User: The target is a DUF4424 domain-containing protein from Caulobacterales: MRARIWAGMALVMLAATPVRAETRMFSYDPISPDAKRLTGAGVTILFNQGLLGPGRPIKVLATGVPAEARLKDARQKDLGPDGLSAMEGVDTDVMLYEVDASAAQGKIYVRAFCAGSTRLWLSFSTIVIRRDLRIQAFGDDPKAAGKARLCGTLDFSYRGEWRLPKGRSAPDPMQDWTDSPQHPDTSY

The starting minibinder is: MSRRKRTPEENRRILEYLGRTLAHLKQVLVLAKSNGASPATIRAIERKIEKVERARRRFLASL

Predicted starting complex, target first:
Amino acid sequence: MRARIWAGMALVMLAATPVRAETRMFSYDPISPDAKRLTGAGVTILFNQGLLGPGRPIKVLATGVPAEARLKDARQKDLGPDGLSAMEGVDTDVMLYEVDASAAQGKIYVRAFCAGSTRLWLSFSTIVIRRDLRIQAFGDDPKAAGKARLCGTLDFSYRGEWRLPKGRSAPDPMQDWTDSPQHPDTSY
Amino acid sequence: MSRRKRTPEENRRILEYLGRTLAHLKQVLVLAKSNGASPATIRAIERKIEKVERARRRFLASL
């Protein structure tokens, strides 16, 4: 009787302990015309990663934008039917977020990614280590109230990871150029 | 291989690679600061930026 009560309480207490998401940073090189045009040299994404499920992006920095974009939750219905039809990978693991344009830095991103819009949404393909990334940018259509429009489809190659380390010898996902076997290919 | 002169396009691609590396490290530094990284972590990122800047300068001087 005592052992069953103890075992039940221990299981409940262990099951109630939340698993904390790990904060990670990936950097990406642009590989499509829209990615080069809108971001310059690419993006760095700060995201939360739990034990299960895809990484959840929380901040984005594009090298061509002198600001950082904070992301907030969005619903696919917020894009309206035309925006939804333009979003690739709706039936896969694509996740939609809105840039927080209540802050001045978010407004810079709206202007940079979707000229003439007042709101900016970003869809993300699954964030997984060493996997390439697709971002689609959507803005509200100034000519069609209640509709969103596709502003660009940005393809990136995975470059590397930074972890927010504790201590002096932080892991570096990027290698020193002078020692790297990843020099640009000289063929073609 | 090392005896072959690199073409202007090859040199441009190397400079672009170094420039992207530097840009990403600066983004990492900004995000690390805004997310409360320790001073030791910030200094480690700054040291890496300095190392890449030196490598870039040396490459430019070698052209």

Where does it sit?

Reply: The binder's first helix lies across target strands carrying Met25, Asp29, Leu61, Arg159 and Trp162, while its second helix meets the target loop around Pro165 and Asp172. Every structure and binding verdict here comes from computation, with nothing measured.

User: Binder Ala23 rests on target Thr63, and binder Gln27 hydrogen-bonds to target Thr44 and the Leu61 backbone. Is the predicted effect of A23V with Q27W positive, negative or null?

Reply: Strongly negative, so the start remains the baseline. No reliable bound structure emerges. Tryptophan may be too bulky for glutamine's polar niche, though either swap could be responsible.

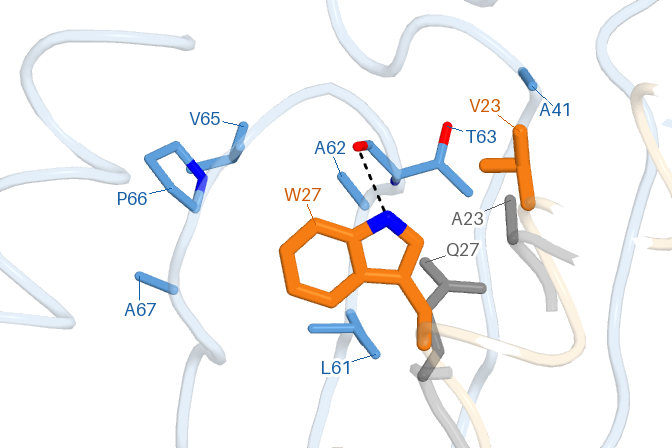
Q27W and A23V near target Leu61 and Thr63, with old side chains gray, new ones orange and target residues blue. Throughout, dashed lines are the polar contacts of just the one model drawn; the text follows the consensus of the predictions, so the two can differ.

User: Binder Arg13 grazes target Thr186. If the baseline acquires R13L and A23I, again replacing the alanine on Thr63, which way does predicted binding move?

Reply: Downward, so both are dropped. Leu13 finds no lasting partner, while Ile23 touches target Ala41 and Thr63. The added contact doesn't explain the decline.

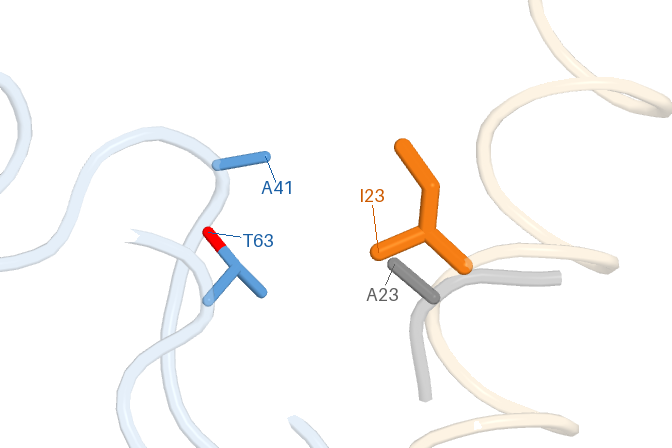
A23I beside target Ala41 and Thr63.

User: Binder His24 hydrogen-bonds to target Asp29 and the Tyr28 and Ala41 backbones, and binder Lys48 pairs with target Asp172. Any predicted penalty from H24M with K48I?

Reply: Yes, and the placement becomes uncertain. Neither hydrophobic replacement can supply those polar interactions, which probably matters. The baseline stands.

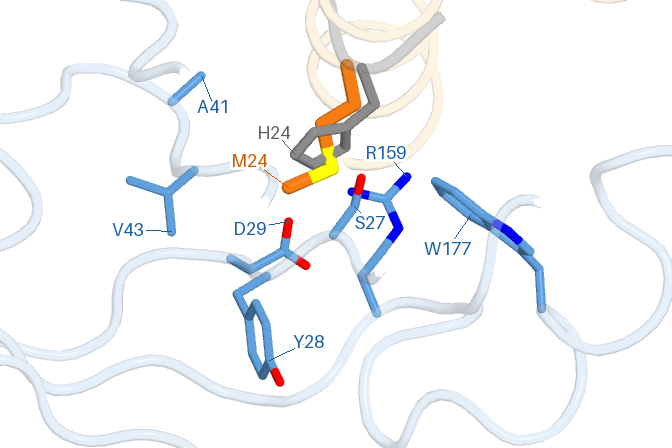
H24M near target Tyr28, Asp29 and Ala41.

User: Binder Glu10 has no regular partner, and binder Tyr17 packs against and hydrogen-bonds to target Arg159. What affinity change is expected for E10T with Y17H?

Reply: A decrease, so neither stays. Thr10 brushes target His183, while His17 meets target Asp179 and keeps a backbone hydrogen bond with Arg159. Lost packing on Arg159 is no clear explanation, since both positions change.

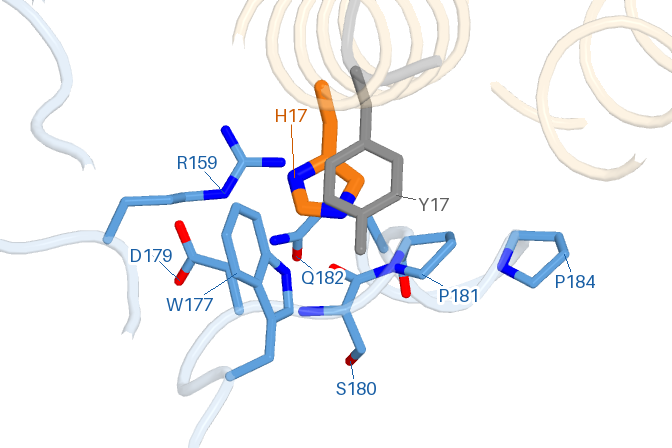
Y17H near target Arg159 and Asp179.

User: Is R13K, at that light contact with target Thr186, predicted to be positive, negative or null?

Reply: Null, and it isn't adopted. Lysine keeps the charge and makes no stable contact, suggesting that arginine's touch contributes little.

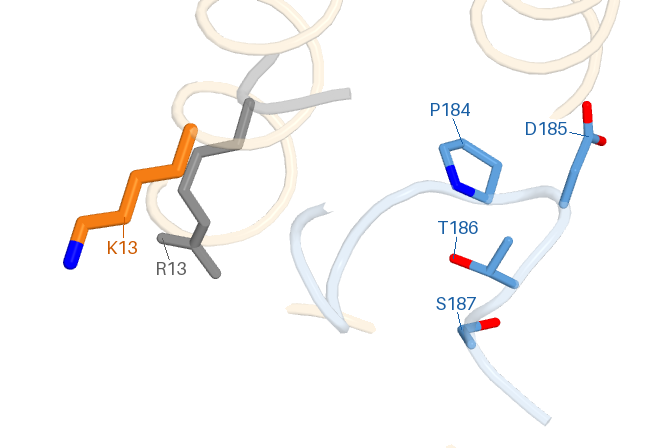
R13K near target Asp185 and Thr186.

User: Binder Tyr17 leans on target Arg159, and binder Gln27 on target Thr44, Leu61 and Thr63. Which way would Y17R with Q27N move predicted binding?

Reply: Sharply upward, and this variant becomes the baseline. Arg17 packs on Arg159 despite their like charges. Asn27 keeps Thr63 and hydrogen-bonds to the target's Ala62 backbone, while binder Ile45 gains target Leu164. The shorter amide may let the helix settle better, but neither swap can be credited alone.

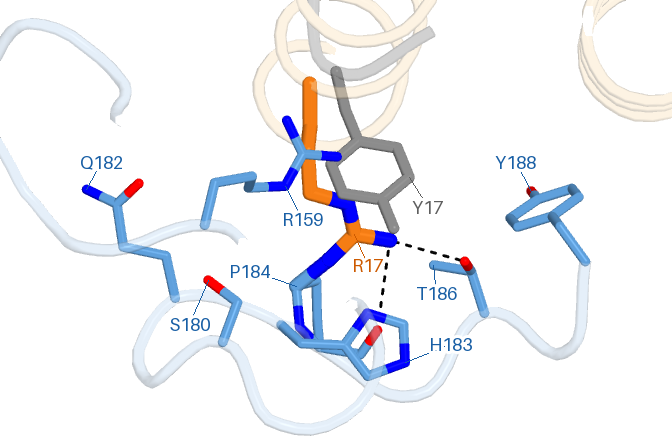
Y17R near target Arg159 and Gln182.

User: Binder Val30 now lacks a steady partner, and binder Asn35 skims target Lys59 and Glu68. Any modelled penalty from V30R with N35E?

Reply: None; it's a bonus, and both join the baseline. Arg30 reaches target Pro66 and hydrogen-bonds to the Val65 backbone. Glu35 packs on target Leu46 and forms a salt bridge with Lys59. Both longer side chains plausibly help by reaching partners that were scarcely used.

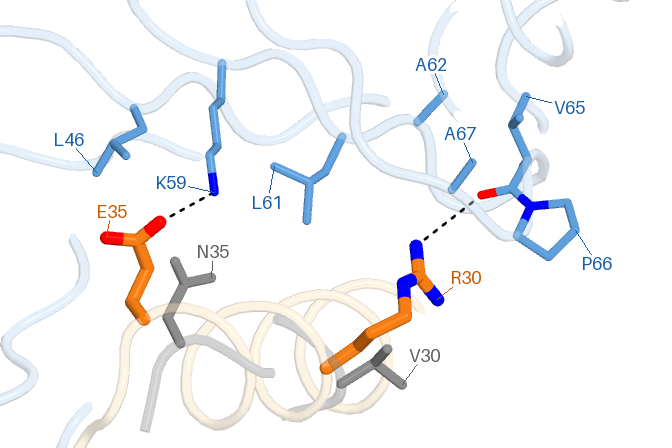
N35E and V30R near target Lys59, Val65 and Pro66, with the old binder laid onto the new pose.

User: Binder Arg17 lies against target Arg159 and Asp179, and binder Ser38 against target Lys166. What change is expected from R17L with S38D?

Reply: None to speak of, so the baseline holds. Leu17 retains Asp179, and Asp38 finds no lasting partner. The lost contacts seem dispensable.

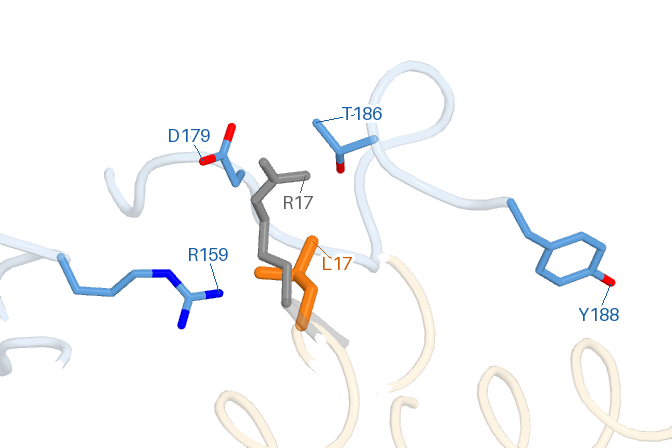
R17L near target Arg159 and Asp179.

User: Binder His24 retains its hydrogen bonds, and binder Val28 nestles among target Met25, Thr44, Trp162 and Leu164. Is H24D with V28L predicted to be positive, negative or null?

Reply: Heavily negative, with no dependable pose, and both are discarded. Aspartate could repel target Asp29, and leucine could overfill valine's space.

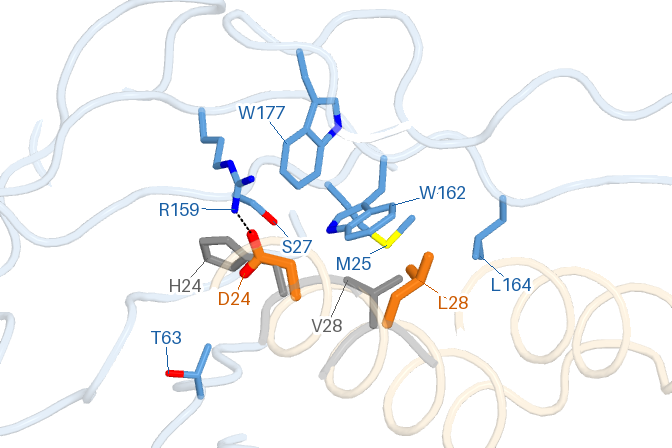
H24D and V28L near target Met25, Ser27 and Trp162.

User: Which way would R17N move modelled binding, replacing the arginine against target Arg159 and Asp179?

Reply: Probably nowhere, so arginine stays. Asn17 hydrogen-bonds to Arg159, perhaps making up for the lost packing.

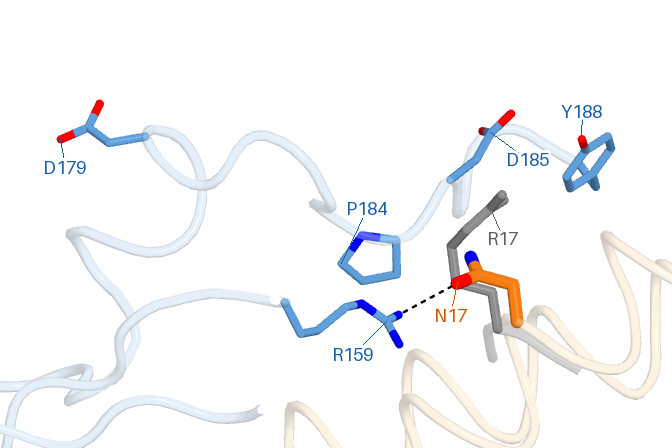
R17N near target Arg159 and Asp179.

User: Binder Ser34 hydrogen-bonds to target Glu68. Any predicted penalty from S34Y?

Reply: None, and no bonus either, so serine stays. The ring packs on Glu68, apparently an even trade for the hydrogen bond.

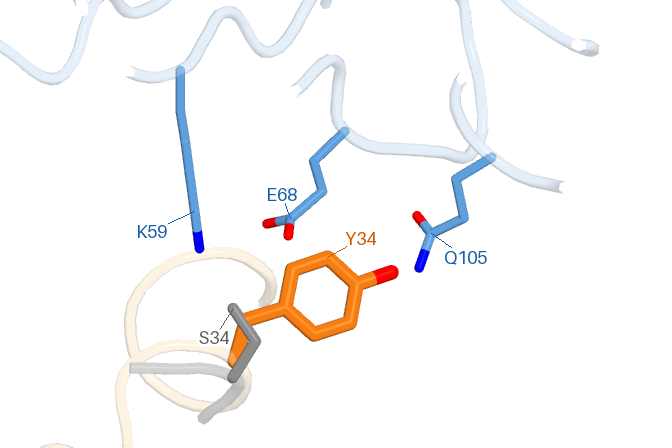
S34Y near target Lys59 and Glu68.

User: Binder Leu18 makes no consistent target contact. What is the expected affinity change for L18W?

Reply: Essentially none, leaving the baseline unchanged. Trp18 reaches target Pro181, but that loop contact may be too peripheral to matter.

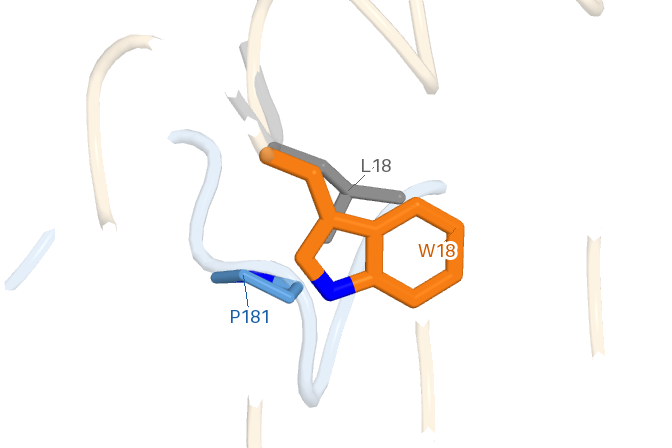
L18W beside target Pro181.

User: Binder Ala23 sits on target Thr63, and binder Leu31 on target Met25 and Leu61. Is A23Y with L31I predicted to be positive, negative or null?

Reply: Negative, so neither is kept. Tyr23 adds target Ala41, and Ile31 adds target Thr44 and Leu46, so lost contacts aren't the explanation. Every variant enlarging position 23 has fared worse, hinting at limited room, though each carries another swap.

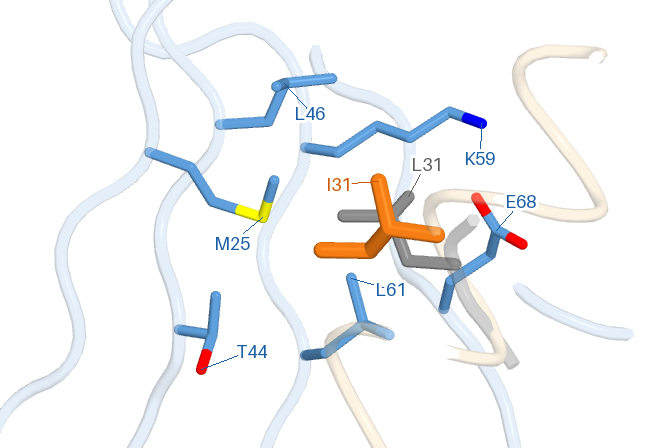
L31I among target Met25, Thr44, Leu46 and Leu61.

User: Binder Asn27 hydrogen-bonds to the target's Leu61 backbone and packs on Leu61 and Thr63. Where would N27K send predicted binding?

Reply: Steeply downward, with no trustworthy pose, so asparagine stays. This swap stands alone, and a long, charged side chain probably cannot fit where the compact amide meets the backbone.

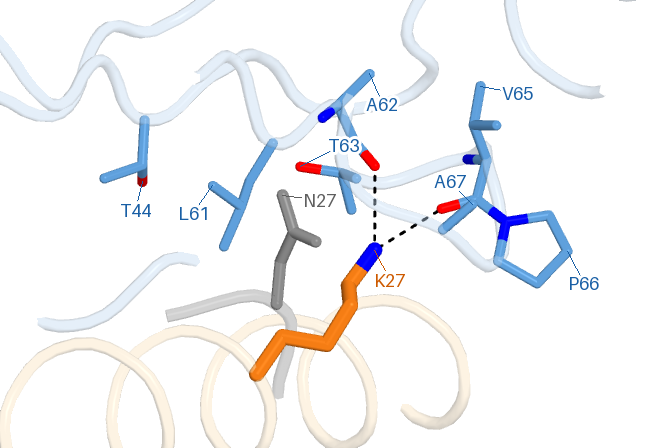
N27K near target Leu61, Ala62 and Thr63.

User: Any predicted penalty from L31Y, replacing the leucine on target Met25 and Leu61?

Reply: No, it's a gain, and the new baseline. Tyr31 keeps both partners and adds target Leu46, so a broad ring probably covers this hydrophobic patch better. Elsewhere, binder His24 gains target Thr63 and binder Lys48 gains target Pro173, although binder Ser34 loses its hydrogen bond to target Glu68.

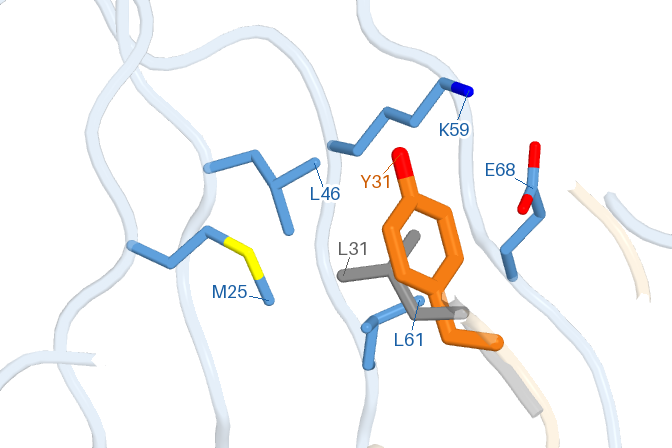
L31Y among target Met25, Leu46 and Leu61.

User: Binder Arg17 now touches target Arg159, hydrogen-bonds to Thr178 and pairs with Asp179, while binder Ala23 still rests on target Thr63. What change is expected from R17N with A23G?

Reply: A decrease, so both are dropped. Asn17 hydrogen-bonds to Arg159, and Gly23 scarcely reaches Thr63. R17N alone is neutral on the earlier baseline, which casts suspicion on glycine, since it removes packing and tends to loosen helices.

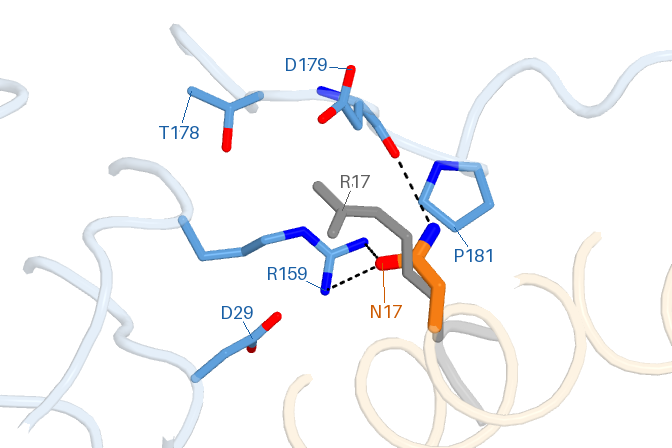
R17N near target Arg159, Thr178 and Asp179.

User: Is R17D, reversing the charge beside target Arg159 and Asp179, predicted to be positive, negative or null?

Reply: Null, so the baseline keeps arginine. Asp17 forms a salt bridge with Arg159 and hydrogen-bonds to target Ser180, but sits near the like-charged target Asp29. With acidic and basic neighbours, either charge can apparently find a partner.

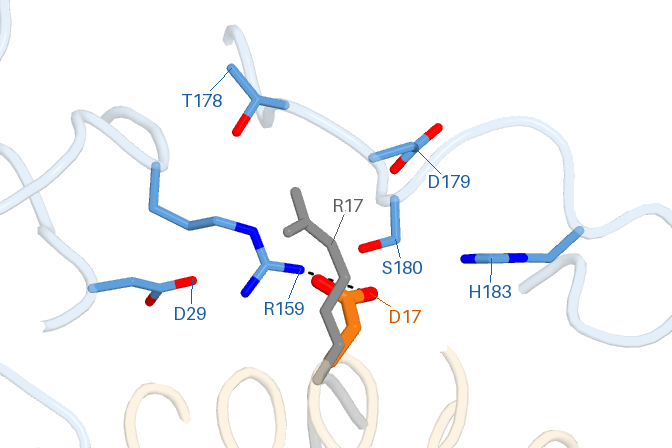
R17D near target Asp29, Arg159 and Ser180.

User: Which design is best overall?

Reply: The one carrying Y17R, Q27N, V30R, L31Y and N35E, predicted to bind far better than the start, with a confidently modelled interface: MSRRKRTPEENRRILERLGRTLAHLKNVLRYAKSEGASPATIRAIERKIEKVERARRRFLASL

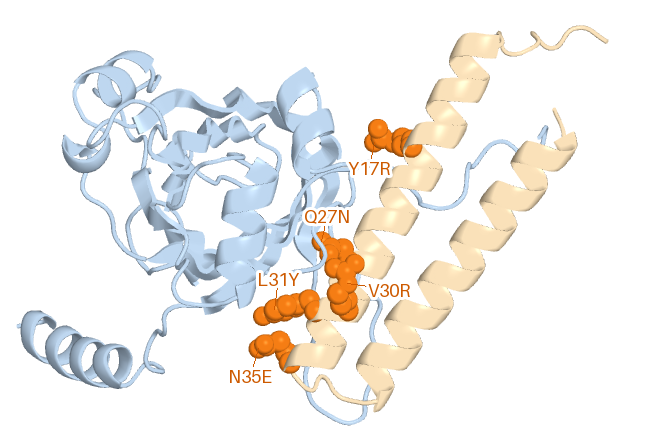
The final complex, with the target pale blue, the binder pale orange and side chains that differ from the start as orange spheres.

User: What does this target want from a binder?

Reply: The predictions favor a first helix with snug polar residues beside hydrophobic packing. Binder His24 bonds to target Asp29 and nearby backbone, and the compact Asn27 to the target's Leu61 backbone. Binder Val28 fits against target Met25, Trp162 and Leu164, while the aromatic Tyr31 covers target Met25, Leu46 and Leu61.

Further along, they favor binder Arg30 and Glu35 together, reaching target Pro66 and Lys59. The second helix contributes Ile45 against target Leu164 and Pro173, and Lys48 paired with target Asp172. Binder position 17 accepts varied chemistry, and added bulk at 18 or 34 brings no predicted gain.

The clearest thing to avoid is lysine at binder position 27. Paired swaps also caution against tryptophan there, replacing His24, enlarging Val28, or making Ala23 either larger or smaller.